# Substitutions in an antibody Fv against a Lachnospiraceae HMA domain-containing protein

Target (residues unprefixed): MVSDSGDITFHKGDKLHIVIDGMMCGMCESHIKDAIRKAVPEAKDVTASHESGEAGFTMAEEENREVLIGKLHAAIDPLGYRIIGDIGVKH

Starting Fv (heavy chain H:, light chain L:, each numbered sequentially): VH: QVQLQQSGSEMARPGASVKLPCKASGDSFNVYAIHWVKQRHGHGPEWIGNIYPFTEITNYAEKFKNKVTLTVDRSSRTVYMHLSRLTSEDSAVYYCTRRDNGGVLGYWGQGTSLTVSS VL: DILMTQTPLSLPVSLGDQASISCRSSQNLLSFFRFTYLEWYLQRPGQSPKLLIYKVSNRASGVPDRFSGSGSGTDFTLKISRVEAEDLGIYYCFQEFGGTGTFGGGTKLEIK

Here is the predicted structure of the unmutated complex.
């Protein structure tokens, strides 16, 4: 288990783990990382891997769980990717 | 449990405007876009546009950019589709729909039947 | 905008027949991705559309294995190996490439 799914808040320092369907190459990784930075300008250590189908970043500030996930969907979905499952905190 | 509740019927006169609600129950209101689909009697569905409830970012099909405006009232968990300058061509059933966490349009409202007549 | 063209518009069949429905897009849906978010829906009278197939070939939960999807690029096909009465209705393809969506014009599957 990657996160405490009962917590309504992502906390400063939380390492988020995002499963993304549709990433097929290094260019896709750059698109996903740019989208994350646009949606969460304060995000640290932004990563994306088409081989694992995962992206992630470290929270620089506290934020409401649904608000943050909604920002990510609004930035990523129009590019043709799909965020799959819940977004969790990696410990 | 996610449900999308729409009004059953709406009546309007040509030239008027109407505001169609889609009230979401269940979790994740701020997460997923609400999409809207038009279906005239005897015709196939047409994708109108969507809105992301928290950011209020909207996307519209070209055909609907000057006809439709999507808005949200987050406190009531309701998305509204505003239709302007109504004509008989706007008479249709309008569905709201949302993707599930598997990435598919798995939640559909029952549709609102709009009748535009004099 | 991407146009989705379905053929045939009407497909009369006998129960037990195989049925094949084509959907063609005005643009290649695979230029930068291995996966294409191309979906198939069935709409029965008085109901909202119901998802059958997603990502070209994946059956949605509860969809019988007699339904199959295939295709790539601009050309996509839905097949029903043995049509049953519950399969009657109008079939639509759908894509949401680039953030806006388009439905095909529909194919009515009906008993002759």
């Amino acid at each position: 288990m990657v996160s405490d799914s009962g917590d309504i808040t992502f906390h400063k320092g939380d390492k988020l783990h995002i499963v993304i369907d549709g990433m097929m190459c290094g260019m896709c990784e750059s698109h996903i990382k740019d989208a994350i930075r646009k949606a969460v300008p304060e995000a640290k250590d932004v990563t994306a891997s088409h081989e694992s189908g995962e992206a992630g970043f470290t929270m620089a500030e506290e934020e409401n769980r649904e608000v943050l996930i909604g920002k990510l969907h609004a930035a990523i979905d129009p590019l043709g990717y799909r965020i799959i499952g819940d977004i969790g905190v990696k410990h | 449990q996610v449900q999308l509740q729409q009004s059953g019927s709406e009546m309007a006169r040509p030239g008027a405007s109407v505001k169609l609600p889609c009230k979401a129950s269940g979790d994740s209101f701020n997460v997923y876009a609400i999409h809207w689909v038009k279906q005239r009697h005897g015709h196939g569905p047409e994708w109108i546009g969507n809105i992301y409830p928290f950011t209020e970012i909207t996307n519209y099909a070209e055909k609907f950019k000057n006809k439709v405006t999507l808005t949200v009232d987050r406190s009531s968990r309701t998305v509204y589709m505003h239709l302007s300058r109504l004509t008989s061509e706007d008479s249709a059933v309008y569905y709201c729909t949302r993707r599930d966490n598997g990435g598919v349009l798995g939640y559909w409202g029952q549709g609102t039947s709009l009748t535009v007549s004099s | 905008d991407i146009l989705m063209t379905q053929t045939p518009l009407s497909l009369p069949v006998s129960l037990g027949d195989q049925a094949s429905i084509s959907c063609r897009s005005s643009q290649n849906l695979l230029s930068f991705f291995r996966f294409t978010y191309l979906e198939w829906y069935l709409q029965r009278p008085g109901q909202s559309p119901k998802l059958l197939i997603y990502k070209v070939s994946n059956r949605a939960s509860g969809v019988p294995d007699r339904f199959s999807g295939s295709g790539s690029g601009t050309d996509f096909t839905l097949k029903i190996s043995r049509v049953e009465a519950e399969d009657l209705g109008i079939y639509y393809c759908f894509q949401e490439f680039g953030g806006t969506g388009t439905f095909g014009g529909g194919t009515k599957l009906e008993i002759k």

All structures and binding outcomes here were predicted, with no experimental affinity data behind them.

## L:F33G + L:Y37F

In CDR-L1, L:F33 lay against C28 and Y81, while L:Y37 hydrogen-bonded to D21 and contacted G80 and R82. Predicted binding after L:F33G + L:Y37F was better than that of the starting design, and this candidate became the reference.

L:G33 only grazed G22, M24, C25 and C28. L:F37 gave up the hydrogen bonds but rested against D21, G22, G80 and R82. Less bulk may have let the loop settle, although neither substitution was isolated.

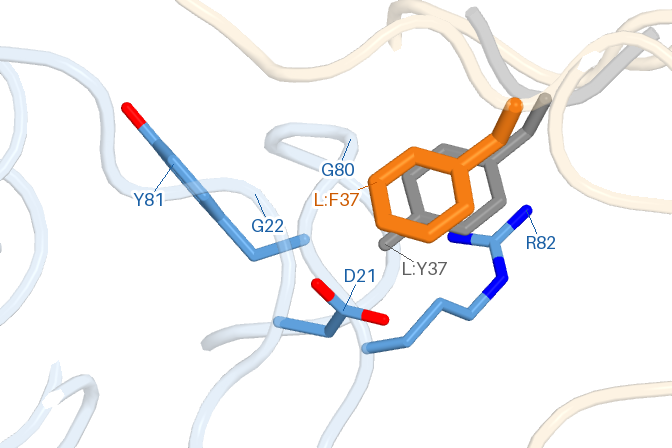
L:Y37F beside D21, G22, G80, Y81 and R82, with the old side chain gray, the new one orange and target residues blue. Throughout, dashed lines are the polar contacts of just the one model drawn; the text goes by what most predictions agree on, which may be fewer bonds.

## L:R34S + L:F35L

L:R34 hydrogen-bonded to the L79 backbone and leaned on Y81; L:F35 covered G22 and M24. The computed effect of L:R34S + L:F35L on binding was detrimental, so the reference stayed.

Leucine still reached G22 and M24 and added D21, but serine merely brushed M24. Losing arginine's long reach was a plausible cost.

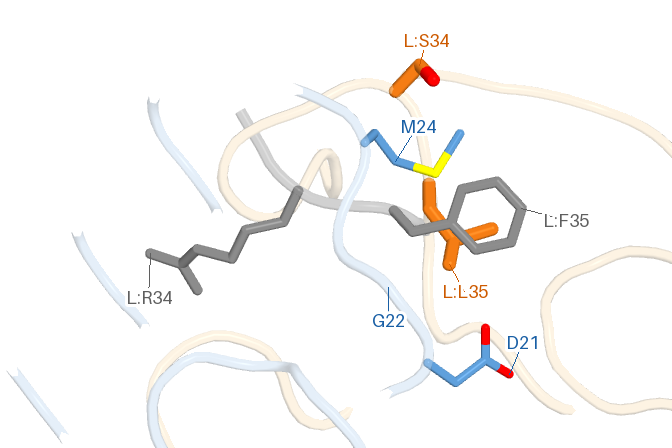
L:R34S + L:F35L near D21, G22 and M24, with the old binder superimposed on the new pose.

## H:S28Q + H:F29E + L:G33S

In CDR-H1, H:S28 made a backbone hydrogen bond to E66, which H:F29 scarcely reached. L:G33 skirted the region around C25. The H:S28Q + H:F29E + L:G33S variant was predicted to bind far less tightly than the reference.

Its placement was too uncertain for contacts to be read. Phenylalanine at H:29 commonly supports the loop from within, so a charge there may have been disruptive.

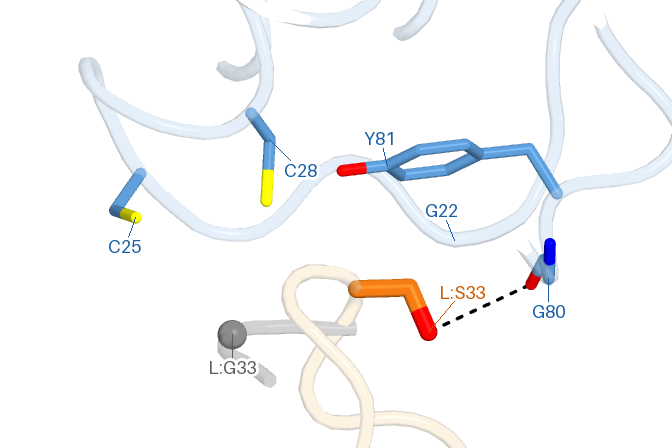
L:G33S with G22, C25, C28, G80 and Y81.

## H:F54Y

H:F54, in CDR-H2, sat against the helical residue V67. Modelled binding after H:F54Y was better than that of the reference, and the substitution was carried forward.

Tyrosine contacted both V67 and K71. It probably suited this partly exposed surface by keeping a broad ring while offering a polar tip near the lysine.

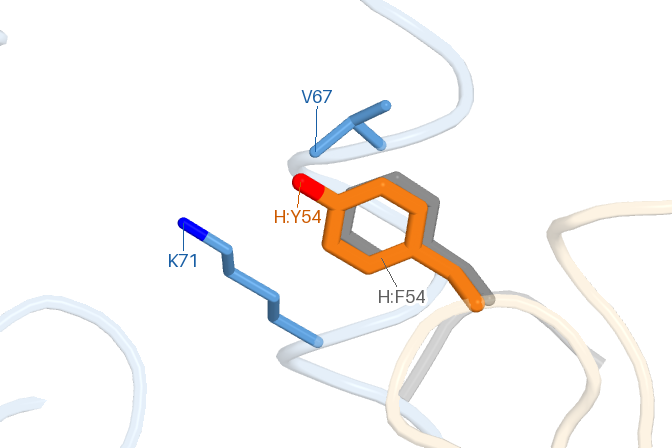
H:F54Y beside V67 and K71.

## H:R99I + H:G103T + L:F35N

In CDR-H3, H:R99 lay against R82 despite their like charges, and H:G103 grazed R82 and I84. L:F35 contacted G22 and M24, with a backbone hydrogen bond to G22. The predicted effect of H:R99I + H:G103T + L:F35N was strongly detrimental.

Isoleucine hardly reached R82, threonine found no stable partner, and asparagine bonded to the G80 backbone. The backbone hydrogen bond between H:N101 and G85 disappeared, suggesting that disturbed loops outweighed any relief of charge repulsion.

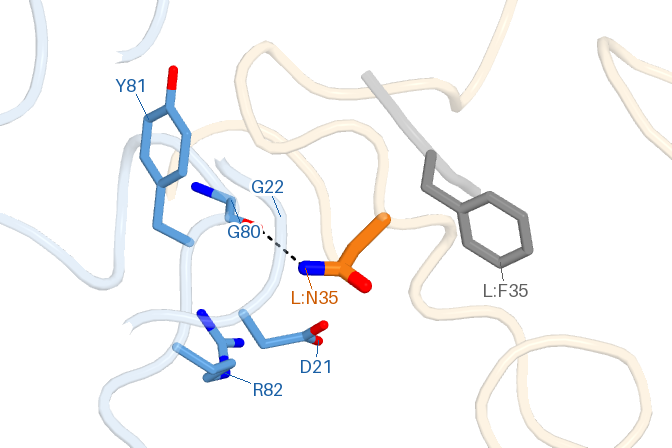
L:F35N near D21, G22, G80, Y81 and R82, with the old binder superimposed on the new pose.

## H:G102P

H:G102, in CDR-H3, made only glancing contact with I84. The H:G102P variant was expected to bind far less tightly than the reference.

Proline touched I84 just as lightly, but neighboring H:N101 lost its backbone bond to G85. Proline restricts backbone angles and lacks an amide hydrogen, so it probably prevented a conformation that glycine allowed.

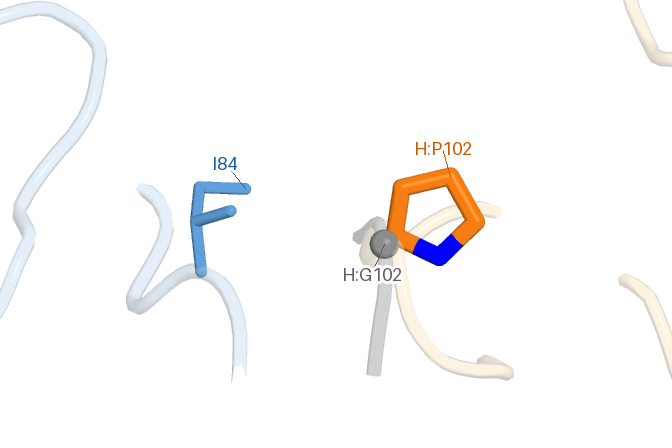
H:G102P beside I84.

## H:R99I + L:F35N

H:R99 contacted R82, and L:F35 lay over G22 and M24. Computed binding after H:R99I + L:F35N was far worse than that of the reference.

Isoleucine only grazed D77, and asparagine again bonded to G80. The H:N101–G85 backbone bond was lost, as were the contacts of L:F37 with D21 and G22. The pair thus carried a large penalty even without H:G103T.

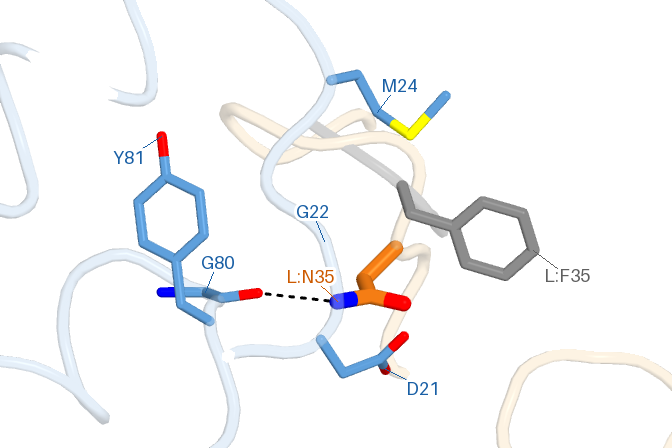
L:F35N with D21, G22, M24, G80 and Y81.

## H:Y32V + H:G103A + L:G99W

H:Y32 rested on H73, H:G103 skimmed R82 and I84, and L:G99 in CDR-L3 shared a backbone hydrogen bond with P78. The modelled effect of H:Y32V + H:G103A + L:G99W was strongly detrimental.

Valine retained H73, alanine had no lasting contact, and tryptophan bonded to the A74 backbone while covering P78 and L79. The pose shifted: H:R99 gained a salt bridge with D77, but the backbone bonds to E66 and G85 broke. The added bulk may have displaced the Fv.

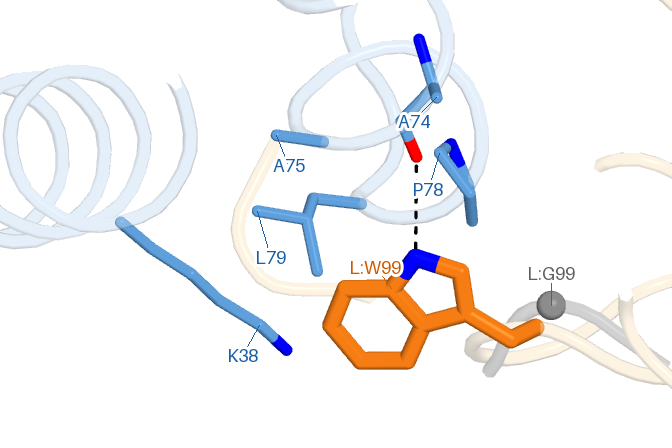
L:G99W near K38, A74, A75, P78 and L79, with the old binder superimposed on the new pose.

## H:Y54H

H:Y54 spanned V67 and K71. The H:Y54H variant was predicted to bind far less tightly than the reference.

Histidine kept both partners, and H:Y52 even gained a hydrogen bond to D77, so the contacts did not explain the drop. The smaller, more polar ring may have covered this surface less well than tyrosine.

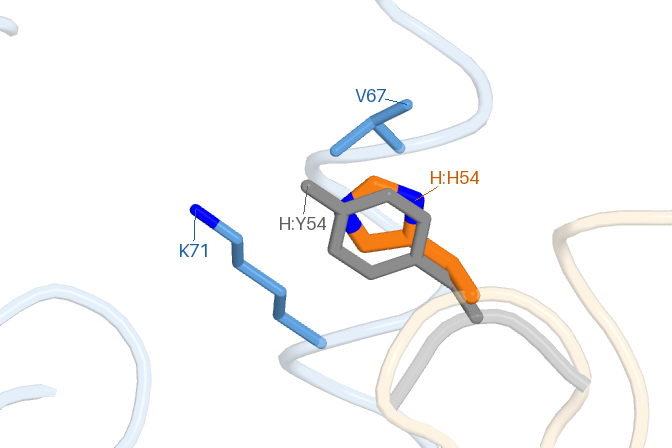
H:Y54H beside V67 and K71.

## H:Y32W + L:F37Y

H:Y32 contacted H73, while L:F37 lay across D21, G22, G80, Y81 and R82. Predicted binding after H:Y32W + L:F37Y was worse than that of the reference.

Tryptophan stayed on H73. Tyrosine regained a hydrogen bond to D21 but otherwise rested only on R82. The pose moved and the G85 backbone bond was lost; either enlarged side chain could have been responsible.

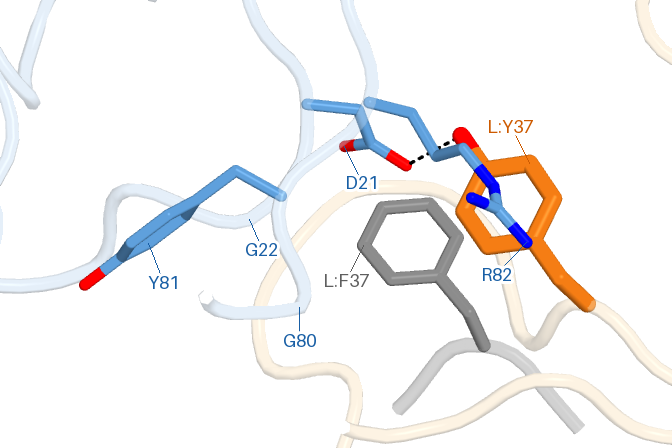
L:F37Y with D21, G22, G80, Y81 and R82.

## H:N30L + L:F32S + L:F35N

H:N30 lightly touched E66 and G70, L:F32 grazed C28, and L:F35 contacted G22 and M24. The computed effect of H:N30L + L:F32S + L:F35N was favorable, making this candidate the reference.

Leucine settled against E66, and serine brushed C25 and C28. Asparagine now hydrogen-bonded to D21 and contacted G22, whereas alongside H:R99I it had bonded to G80. Its value therefore seemed to depend on context, though no single substitution could be credited.

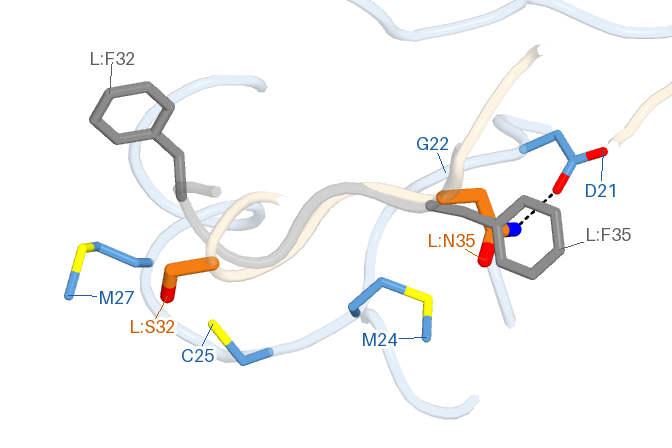
L:F35N + L:F32S near D21, G22, M24, C25 and M27.

## H:G102P in the updated reference

H:G102 still lay at the edge of I84. The H:G102P variant was modelled as binding far less tightly than the reference.

Proline had no persistent contact. H:N101 traded its backbone-to-backbone bond with G85 for a side-chain bond, while the H:Y52–P78 contact and L:R34–L79 bond vanished. Stiffening CDR-H3 apparently affected both chains.

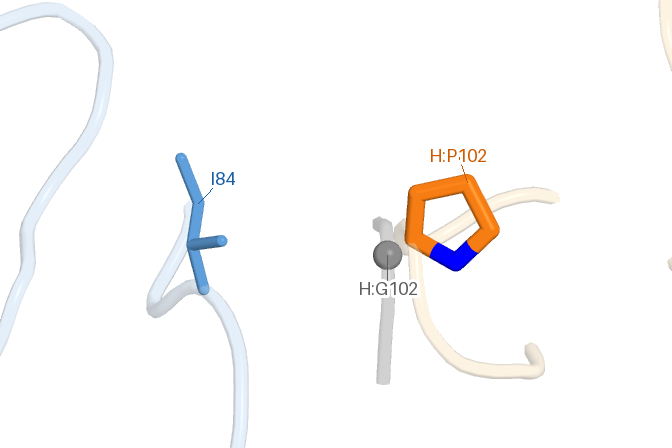
H:G102P with I84.

## H:S28G + H:G102P + L:T100R

H:S28 bonded through its backbone to E66, H:G102 skimmed I84, and L:T100 in CDR-L3 had no regular partner. Expected binding after H:S28G + H:G102P + L:T100R was far worse than that of the reference.

Glycine preserved the E66 bond, which needed no side chain. Neither proline nor arginine engaged the target steadily. The losses at G85, P78 and L79 matched those with proline alone, making it the likely cause.

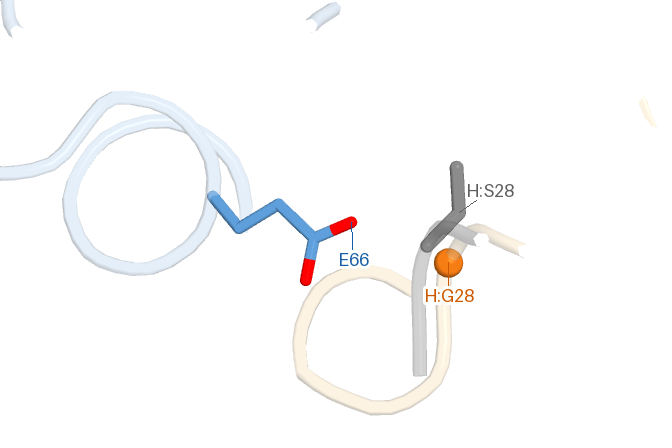
H:S28G beside E66.

## H:R99I + H:G102P

H:R99 lay alongside R82, and H:G102 just reached I84. The predicted effect of H:R99I + H:G102P was strongly detrimental.

Isoleucine grazed D77, while proline made no stable contact. The G85 backbone bond went again, together with the H:V31–H73 and H:Y52–P78 contacts. Removing the like charge did not offset proline's apparent cost.

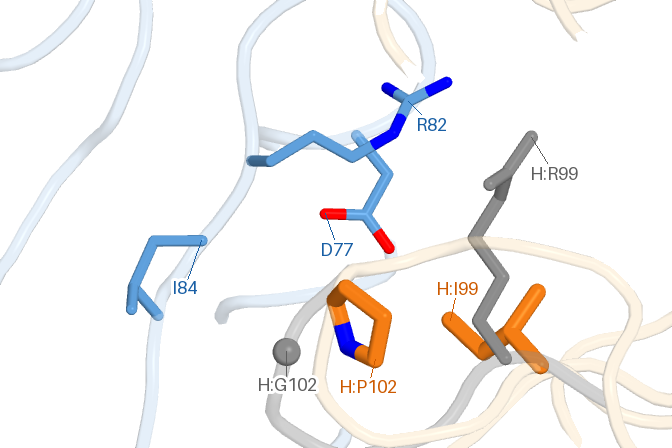
H:R99I + H:G102P with D77, R82 and I84.

## H:I57L + H:R99I

H:I57, in CDR-H2, scarcely met A74, and H:R99 contacted R82. The H:I57L + H:R99I variant was computed to bind less tightly than the reference.

Leucine fitted more closely against A74, but isoleucine at H:99 only brushed D77. The lost R82 contact plausibly mattered more than the gain.

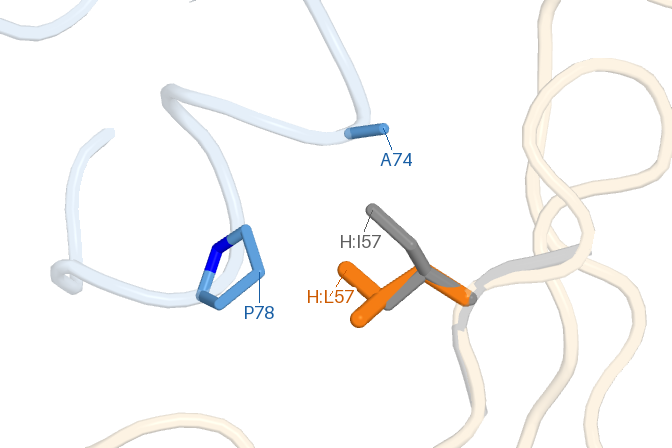
H:I57L near A74 and P78.

## H:R99I + H:N101S + L:S32G

H:R99 rested against R82, H:N101 both contacted G85 and bonded to its backbone, and L:S32 grazed C25 and C28. Modelled binding after H:R99I + H:N101S + L:S32G was far worse than that of the reference.

Serine kept the backbone bond without the close packing. Isoleucine skimmed D77, and glycine skimmed M24 and C28. The H:V31–H73 contact and the packing of L:K55 against D21 were lost, suggesting that the G85 bond alone was insufficient.

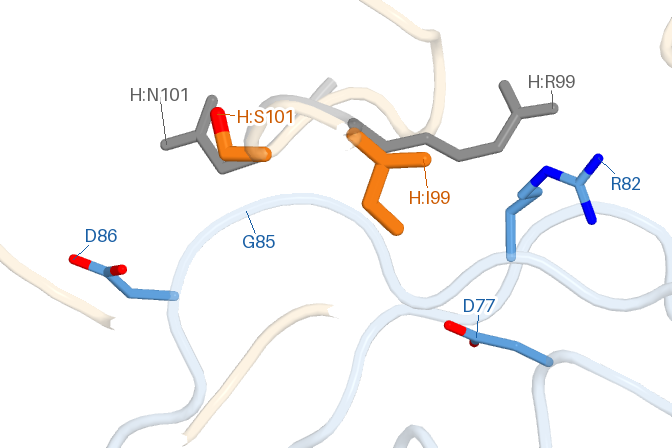
H:N101S + H:R99I with D77, R82, G85 and D86.

## The resulting design

The best design combined H:N30L + H:F54Y + L:F32S + L:F33G + L:F35N + L:Y37F. It was predicted to bind far better than the starting Fv, with a confidently modelled interface.

Final sequences: VH: QVQLQQSGSEMARPGASVKLPCKASGDSFLVYAIHWVKQRHGHGPEWIGNIYPYTEITNYAEKFKNKVTLTVDRSSRTVYMHLSRLTSEDSAVYYCTRRDNGGVLGYWGQGTSLTVSS VL: DILMTQTPLSLPVSLGDQASISCRSSQNLLSSGRNTFLEWYLQRPGQSPKLLIYKVSNRASGVPDRFSGSGSGTDFTLKISRVEAEDLGIYYCFQEFGGTGTFGGGTKLEIK

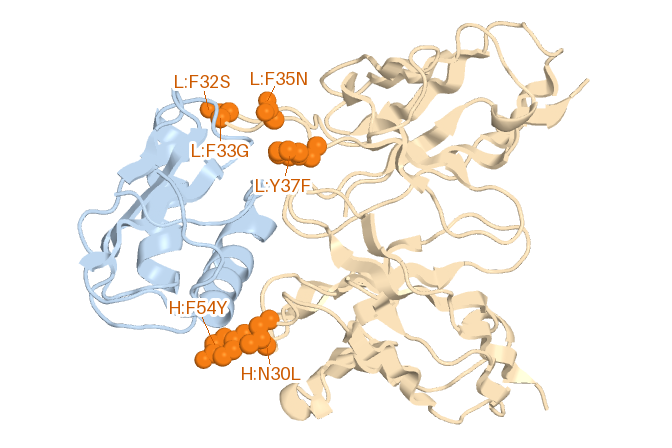
The final complex, with the target pale blue, the binder pale orange and side chains differing from the start as orange spheres.

## What the predictions favored for this target

Along the helix from E66 to A74, the predictions favored hydrophobic and aromatic cover from H:L30, H:V31, H:Y32 and H:Y52. Tyrosine at H:54, against V67 and K71, outperformed both phenylalanine and histidine.

Around D21 to C28, they favored small residues at L:32 and L:33, asparagine at L:35 and phenylalanine at L:37, although these were assessed only in combinations. L:K55 supplied a salt bridge to D21, and the long L:R34 reached L79 and Y81.

Backbone hydrogen bonds from H:S28 to E66, H:N101 to G85, L:G33 to M24 and L:G99 to P78 completed the interface. The clearest substitutions to avoid were proline at H:102 and histidine at H:54. Candidates that enlarged L:G99 or H:G103 also fared poorly, as did every one containing H:R99I, so the predictions favored keeping those glycines and that arginine, despite its like-charged neighbor R82.